Q: How does a small helical binder grip a site where greasy helix side chains sit among polar amides, beside a loop bearing aromatic rings? The target is a NIPSNAP domain-containing protein from Pseudomonadota, and the minibinder has 69 residues.

Target sequence: MGVLLSANGLSNTRTAMIIEHRTYTLHPGKTQTYFSHYINEGLAIQLEYLPNPIGYYLTELGALNQIIHMWGYKSLDERAQRRARLKQDERWVGYVTKILPLIQHQESKILLPAAFHTPVVAQYKFSCG

Starting binder: SDEEDQKKIKYYIKEAQKALKKFKKTRDPKYLQEALVYHVGLLKLKDKVTPEQKKQVDEIADAILKGMV

The predicted pose of the binder on its target:
């Protein structure tokens, strides 16, 4: 008896989600300040509007002072709608005012998961039941 | 109700502190992420914490930040 990957996993991965990959290059020495604002303000607000966090990383080698974070959406239309609602939230506007001075440069790109890979949504909420 | 919210706050503080203890012993990132989940829950209830509970919430946040280094 062997273990085989099913065709269902491949199909579900490609149709379920697009991934926005965002990179912030922070000014040197600002990473701790950024995350203080994020864990105390930004993350909870962001999760009210963007329910599919995929990953959150810091660069260890290469381009220093970068954070990389990824968010899943069903479509570009959903992304636009959710981000528009987020940008209208006064709490989010206040948070962004605090982090913008910390950011030297930011980039965004849209990724498709490879057909063999199913993105895993990070659990920042309690499991059901 | 205020009783249910206080029950949640006390539970979330306890569980975040427990997860941080496990993180200190193991350095397994799963426990730091668990503490963050409870911290997010506490932030949703921030207007209902007592001054003593607010101190605990701030300490949990500081511990999470320190664990990220």
């Amino acid at each position: 008896m062997g273990v085989l990957l099913s065709a269902n996993g491949l199909s579900n991965t490609r149709t379920a989600m697009i991934i926005e990959h965002r990179t912030y290059t922070l000014h040197p020495g600002k990473t701790q300040t950024y995350f203080s604002h994020y864990i105390n303000e930004g993350l909870a607000i962001q999760l009210e509007y963007l329910p599919n966090p995929i990953g959150y990383y810091l660069t260890e080698l290469g381009a220093l002072n970068q954070i990389i974070h990824m968010w899943g959406y069903k479509s570009l239309d959903e992304r636009a709608q959710r981000r528009a609602r987020l940008k209208q939230d006064e709490r989010w506007v206040g948070y962004v005012t605090k982090i913008l001075p910390l950011i030297q440069h930011q980039e965004s790109k849209i990724l498709l998961p490879a057909a063999f890979h199913t993105p895993v949504v990070a659990q920042y909420k309690f499991s059901c039941g | 109700s205020d009783e249910e919210d206080q029950k949640k706050i006390k539970y979330y503080i306890k569980e975040a502190q427990k997860a941080l203890k496990k993180f200190k012993k193991t350095r397994d990132p799963k426990y730091l992420q668990e503490a963050l989940v409870y911290h997010v829950g506490l932030l949703k209830l921030k207007d209902k914490v007592t001054p003593e509970q607010k101190k605990q919430v701030d300490e949990i946040a500081d511990a999470i930040l320190k664990g990220m280094v």

A: It has to bury nonpolar surface while giving polar groups partners. Every structure and outcome here is computed, and none is confirmed by experiment. Each candidate carries mutations in the binder and is compared with the reference, the best design so far.

Q: Is p.Lys44Arg deleterious to binding of the target?

A: No, it is predicted to be advantageous, and this candidate becomes the reference. Lys44, on the binder's second helix, has no stable partner, whereas arginine grazes target Ala44, Leu47 and Glu48. Its longer reach and broad, charged tip may suit a patch with an acidic residue.

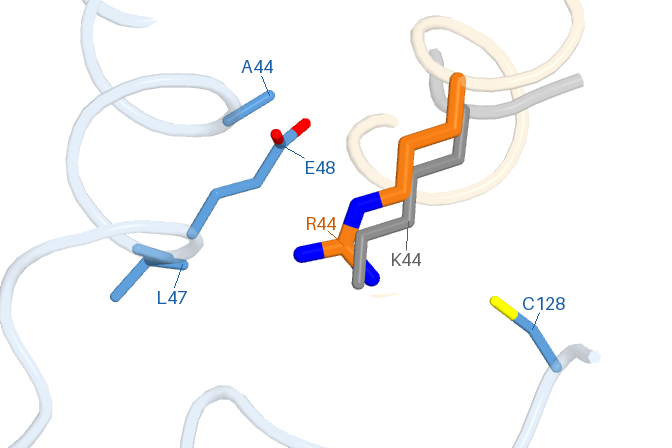
The p.Lys44Arg site, with the old side chain gray, the new one orange, and target Ala44, Leu47 and Glu48 blue. Here and below, any dashes link polar atoms that lie close in one sampled model; the text goes by what most predictions agree on, which may be fewer bonds.

Q: Does the p.Val37Lys candidate lose affinity?

A: Yes, modelled affinity drops, so valine stays. Val37, on helix 2, rests against target Tyr124 and Phe126. Lysine keeps both and adds target Lys125, but a positive charge beside another lysine and these rings probably costs more than the extra contact returns.

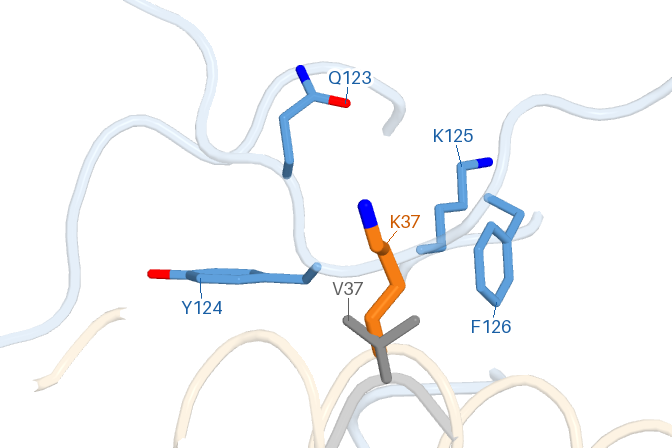
The p.Val37Lys site beside target Tyr124, Lys125 and Phe126.

Q: Is binding impaired by p.His39Arg?

A: Yes, predicted binding is severely impaired, and histidine is kept. From helix 2, His39 hydrogen-bonds to target Asn40 and the backbone of target Ile39. The arginine candidate cannot be placed reliably, so its contacts are unknown. Arginine can donate hydrogen bonds too, but is probably too long to reproduce this geometry.

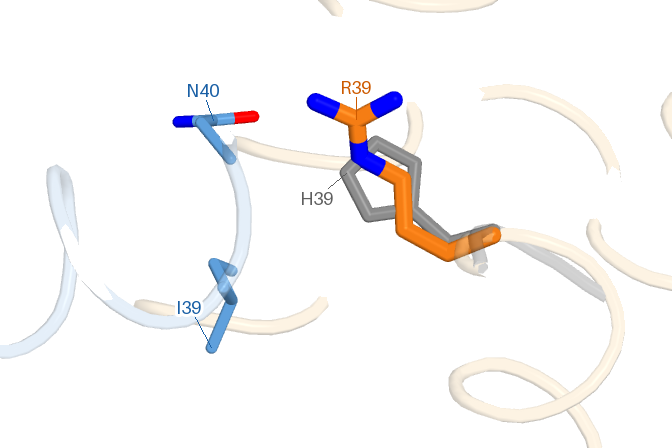
The p.His39Arg candidate laid onto the reference pose, with target Ile39 and Asn40.

Q: Would I regret ordering p.His39Ser together with p.Ala61Tyr?

A: Probably; binding is expected to get far worse, and neither is kept. No dependable bound arrangement emerges. Serine may be too short for the histidine's hydrogen bonds, while tyrosine may crowd the spot where Ala61, on helix 3, skims target Ile39 and Asn40. This pair cannot tell those effects apart.

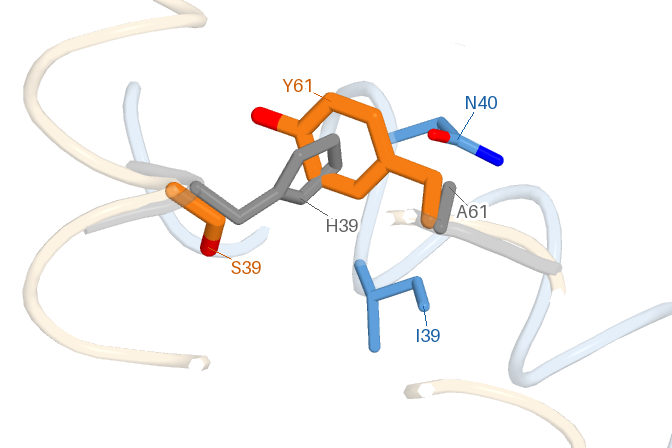
The p.His39Ser and p.Ala61Tyr candidate laid onto the reference pose, with target Ile39 and Asn40.

Q: Does p.Lys8Asn raise, lower or preserve binding?

A: It preserves predicted binding, and the reference stands. Neither side chain at this helix 1 position engages the target consistently. Binder Val37 picks up contact with target Lys125, without evident benefit.

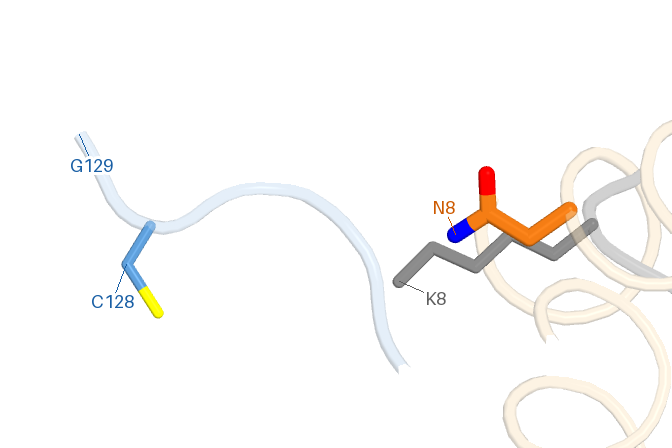
The p.Lys8Asn site with target Cys128 and Gly129.

Q: Is p.Val37Ile deleterious?

A: No, it is computed to be neutral, so valine remains. Isoleucine lies against the same target rings, Tyr124 and Phe126. Taken with the lysine result, this suggests that the position prefers a nonpolar side chain and gains nothing from one more carbon.

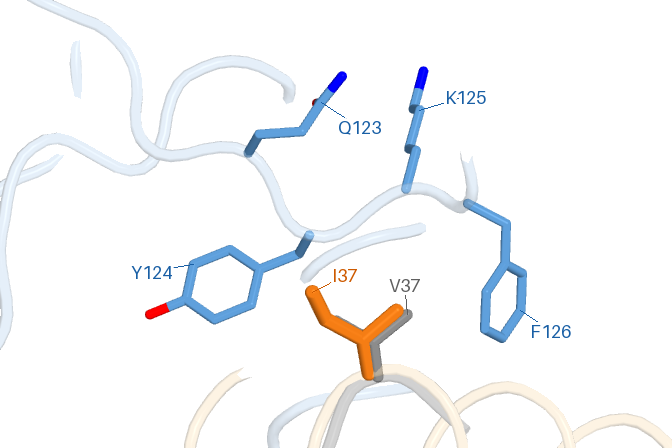
The p.Val37Ile site beside target Tyr124, Lys125 and Phe126.

Q: Does the candidate with p.Lys8Gln and p.Val69Gln lose affinity?

A: No, it gains predicted affinity, and both mutations enter the reference. At the binder's tail, Val69 has no lasting contact, whereas Gln69 hydrogen-bonds to target Gln32. Position 8 remains unengaged. Elsewhere, binder Leu36 gains contact with target Tyr124, and binder Val37 with target Lys125. The new hydrogen bond is a plausible cause, since amides both donate and accept, but neither mutation is tested alone.

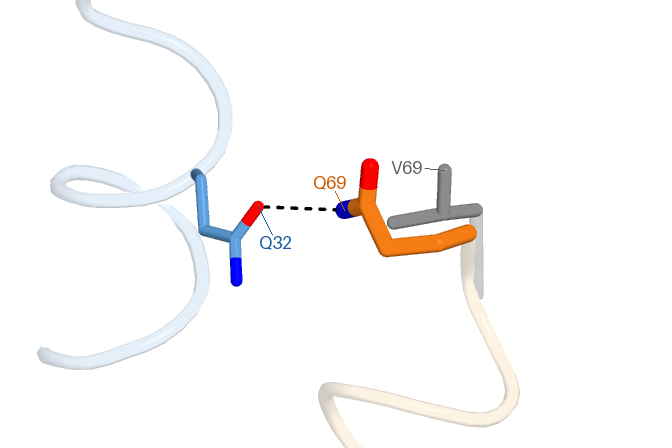
The p.Val69Gln site with target Gln32.

Q: Is binding impaired by p.Tyr12Gln plus p.Met68Leu?

A: Yes, modelled binding is impaired, and both are dropped. Tyr12, on helix 1, leans on target Phe126, which glutamine only brushes. Leu68, on helix 3, meets target Phe35 as methionine does, while binder Gln69 still touches target Gln32 but loses its hydrogen bond. Reduced aromatic packing or a disturbed tail could each contribute.

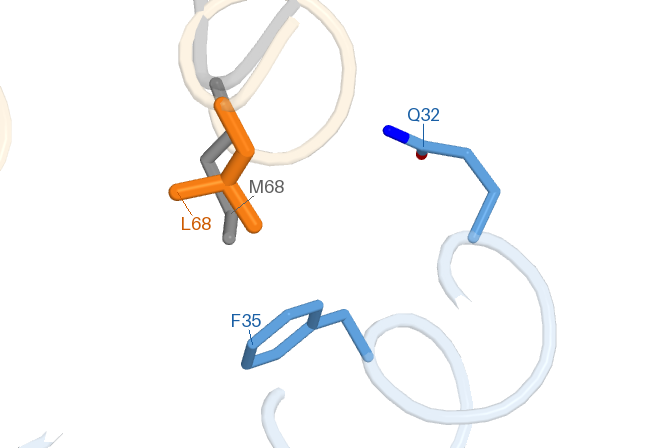
The p.Met68Leu site with target Gln32 and Phe35.

Q: Is p.Gln33Met something I'd regret ordering?

A: Probably; predicted binding gets worse, so glutamine stays. Gln33, on helix 2, hydrogen-bonds to the backbone of target Gln123. Methionine instead settles against target Tyr124, and binder Leu36 loses its contact with that ring. Nonpolar packing seems a poor exchange for a hydrogen bond to the loop.

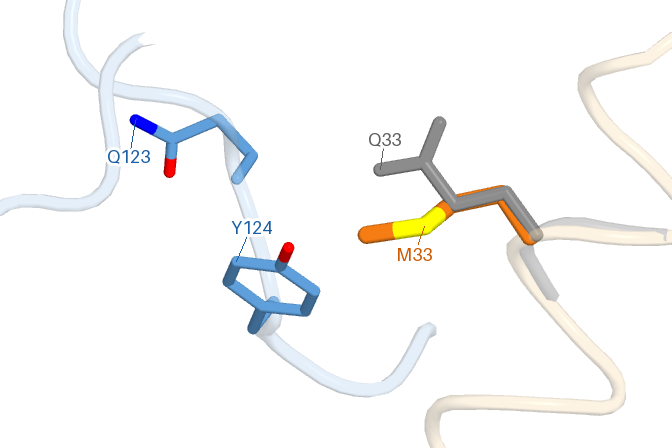
The p.Gln33Met site with target Gln123 and Tyr124.

Q: Does p.Ala61Gln raise, lower or preserve binding?

A: It lowers predicted binding sharply, and the reference is unchanged. Alanine's methyl group only just reaches target Ile39 and Asn40, and with glutamine there is no trustworthy model of the complex. A light contact may mark a tight space with no room for more atoms.

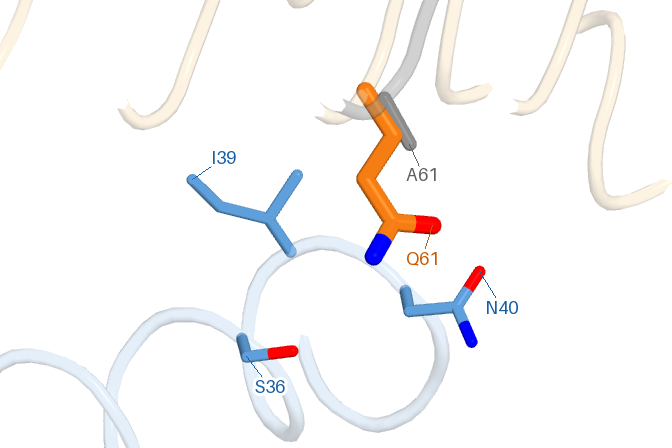
The p.Ala61Gln site with target Ser36, Ile39 and Asn40.

Q: Is p.Leu43Val deleterious to binding?

A: No, it is computed to be advantageous and joins the reference. On helix 2, valine covers target Asn40 and Ala44 just as leucine does, and binder His39 now also nestles against target Ile39. The shorter side chain may let the helix sit more snugly.

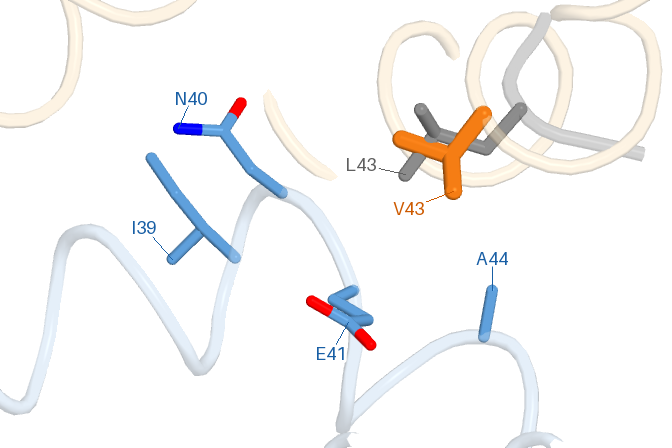
The p.Leu43Val site with target Ile39, Asn40 and Ala44.

Q: Does the p.Leu36Phe candidate lose affinity?

A: Yes, a large loss is predicted, so leucine stays. Leu36, on helix 2, sits against target Ile39 and Leu43. Phenylalanine keeps these and adds target Tyr124, but binder Gln33 loses its hydrogen bond to the target Gln123 backbone, and binder Val40 parts from target Leu43. The ring apparently fits at its neighbours' expense.

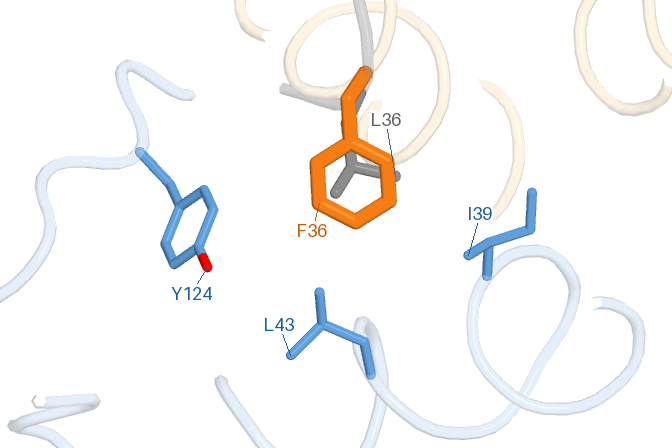
The p.Leu36Phe site with target Ile39, Leu43 and Tyr124.

Q: Is binding impaired by p.Leu36Arg?

A: Yes, it is expected to be greatly impaired, and leucine again stays. The candidate finds no convincing position on the target. Arginine would bring both bulk and charge against target Ile39 and Leu43, so this position probably needs something nonpolar and about leucine's size.

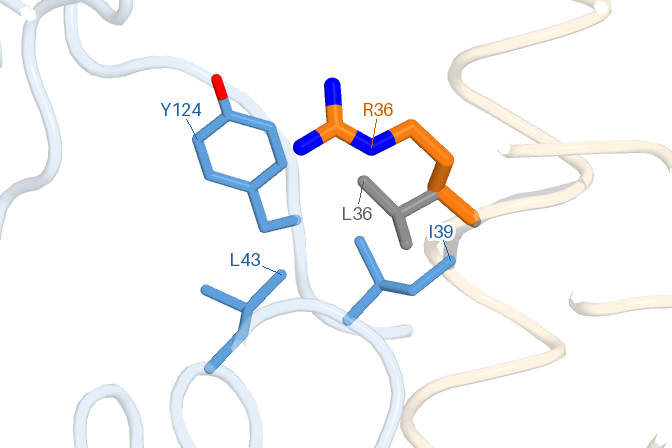
The p.Leu36Arg candidate laid onto the reference pose, with target Ile39, Leu43 and Tyr124.

Q: Would I regret ordering p.Ala61Val?

A: Probably; modelled binding is far worse, and alanine is retained. Valine presses more fully on target Ile39 and Asn40, but binder His39 loses its hydrogen bond to that asparagine, and binder Ile64 loses contact with that isoleucine. Even modest bulk seems to wedge the surfaces apart, consistent with the glutamine and tyrosine candidates.

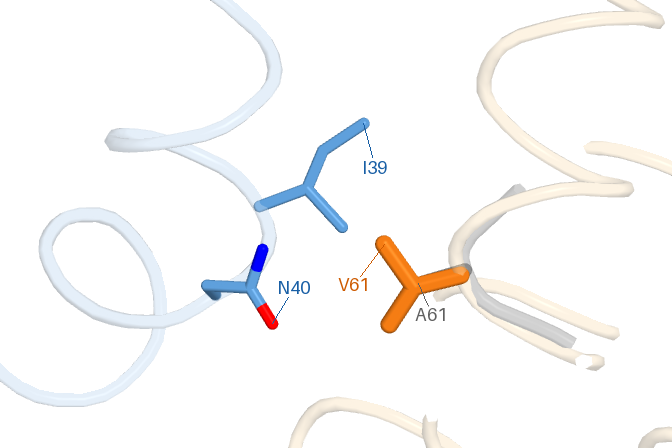
The p.Ala61Val site with target Ile39 and Asn40.

Q: Do p.Val40Met and p.Val43Tyr together raise, lower or preserve binding?

A: They lower predicted binding greatly, and neither is carried forward. On helix 2, Val40 fits against target Leu43 and Ala44, and Val43 against target Asn40 and Ala44. With both enlarged, the binder's placement is uncertain. Crowding against the target helix is likely, though either mutation or both could be responsible.

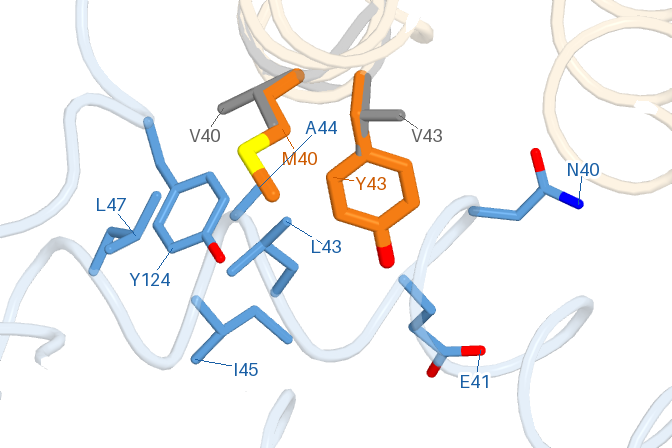
The p.Val40Met and p.Val43Tyr candidate laid onto the reference pose, with target residues including Asn40, Leu43 and Ala44.

Q: Is p.Leu65Pro deleterious?

A: Yes, it is predicted to be strongly deleterious, so leucine remains. Leu65, on helix 3, spans target Phe35, Ser36 and Ile39, while the proline candidate yields no reliable complex. Proline lacks both leucine's reach and the backbone NH that a helix uses, so it may damage packing and fold together.

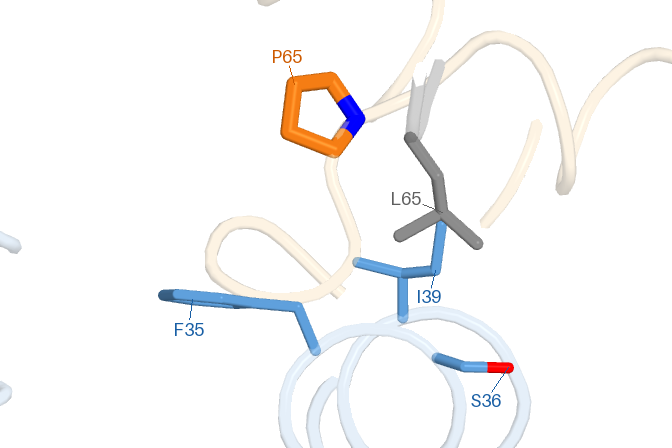
The p.Leu65Pro candidate laid onto the reference pose, with target Phe35, Ser36 and Ile39.

Q: Which design comes out best overall?

A: The one carrying p.Lys8Gln, p.Leu43Val, p.Lys44Arg and p.Val69Gln. Its predicted binding is far better than the starting binder's, and its interface is modelled with confidence. In this complex, binder Arg44 hydrogen-bonds to the backbone of target Ala44, and binder Tyr11 rests on target Gly129.

Its sequence: SDEEDQKQIKYYIKEAQKALKKFKKTRDPKYLQEALVYHVGLVRLKDKVTPEQKKQVDEIADAILKGMQ

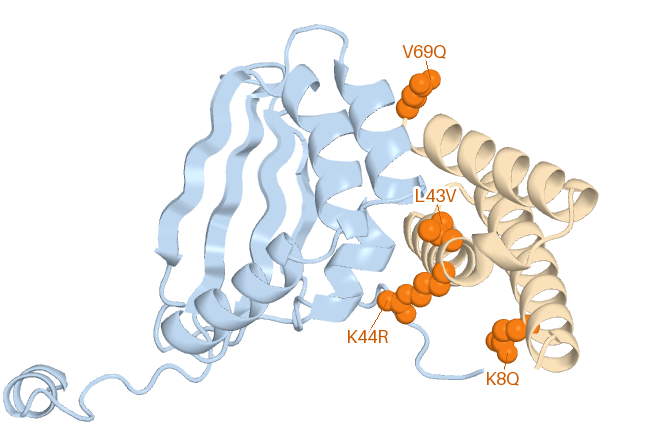
The whole final complex, with the target pale blue, the binder pale orange, and side chains that differ from the start as orange spheres.

Q: What does this target want from a binder?

A: The predictions favor a close-fitting nonpolar face with well-placed hydrogen bonds. On binder helix 2, that means Leu36 and compact valines at 40 and 43 against the target helix, with His39 bonding to target Ile39 and Asn40. Helix 3 supplies Ile64, Leu65 and Met68 over target Phe35 and Ile39, with a small alanine at 61.

Along the target's aromatic loop, they favor valine or isoleucine at binder position 37, tyrosines at 12 and 38 against target Phe126, and Gln33 reaching the loop backbone. At the edges, binder Arg44 and Gln69 offer long polar side chains for hydrogen bonding.

They disfavor positive charge at binder positions 36 and 37, phenylalanine at 36, anything larger than alanine at 61, enlarging 40 and 43 together, proline at 65, and giving up the hydrogen bonds of Gln33 or His39.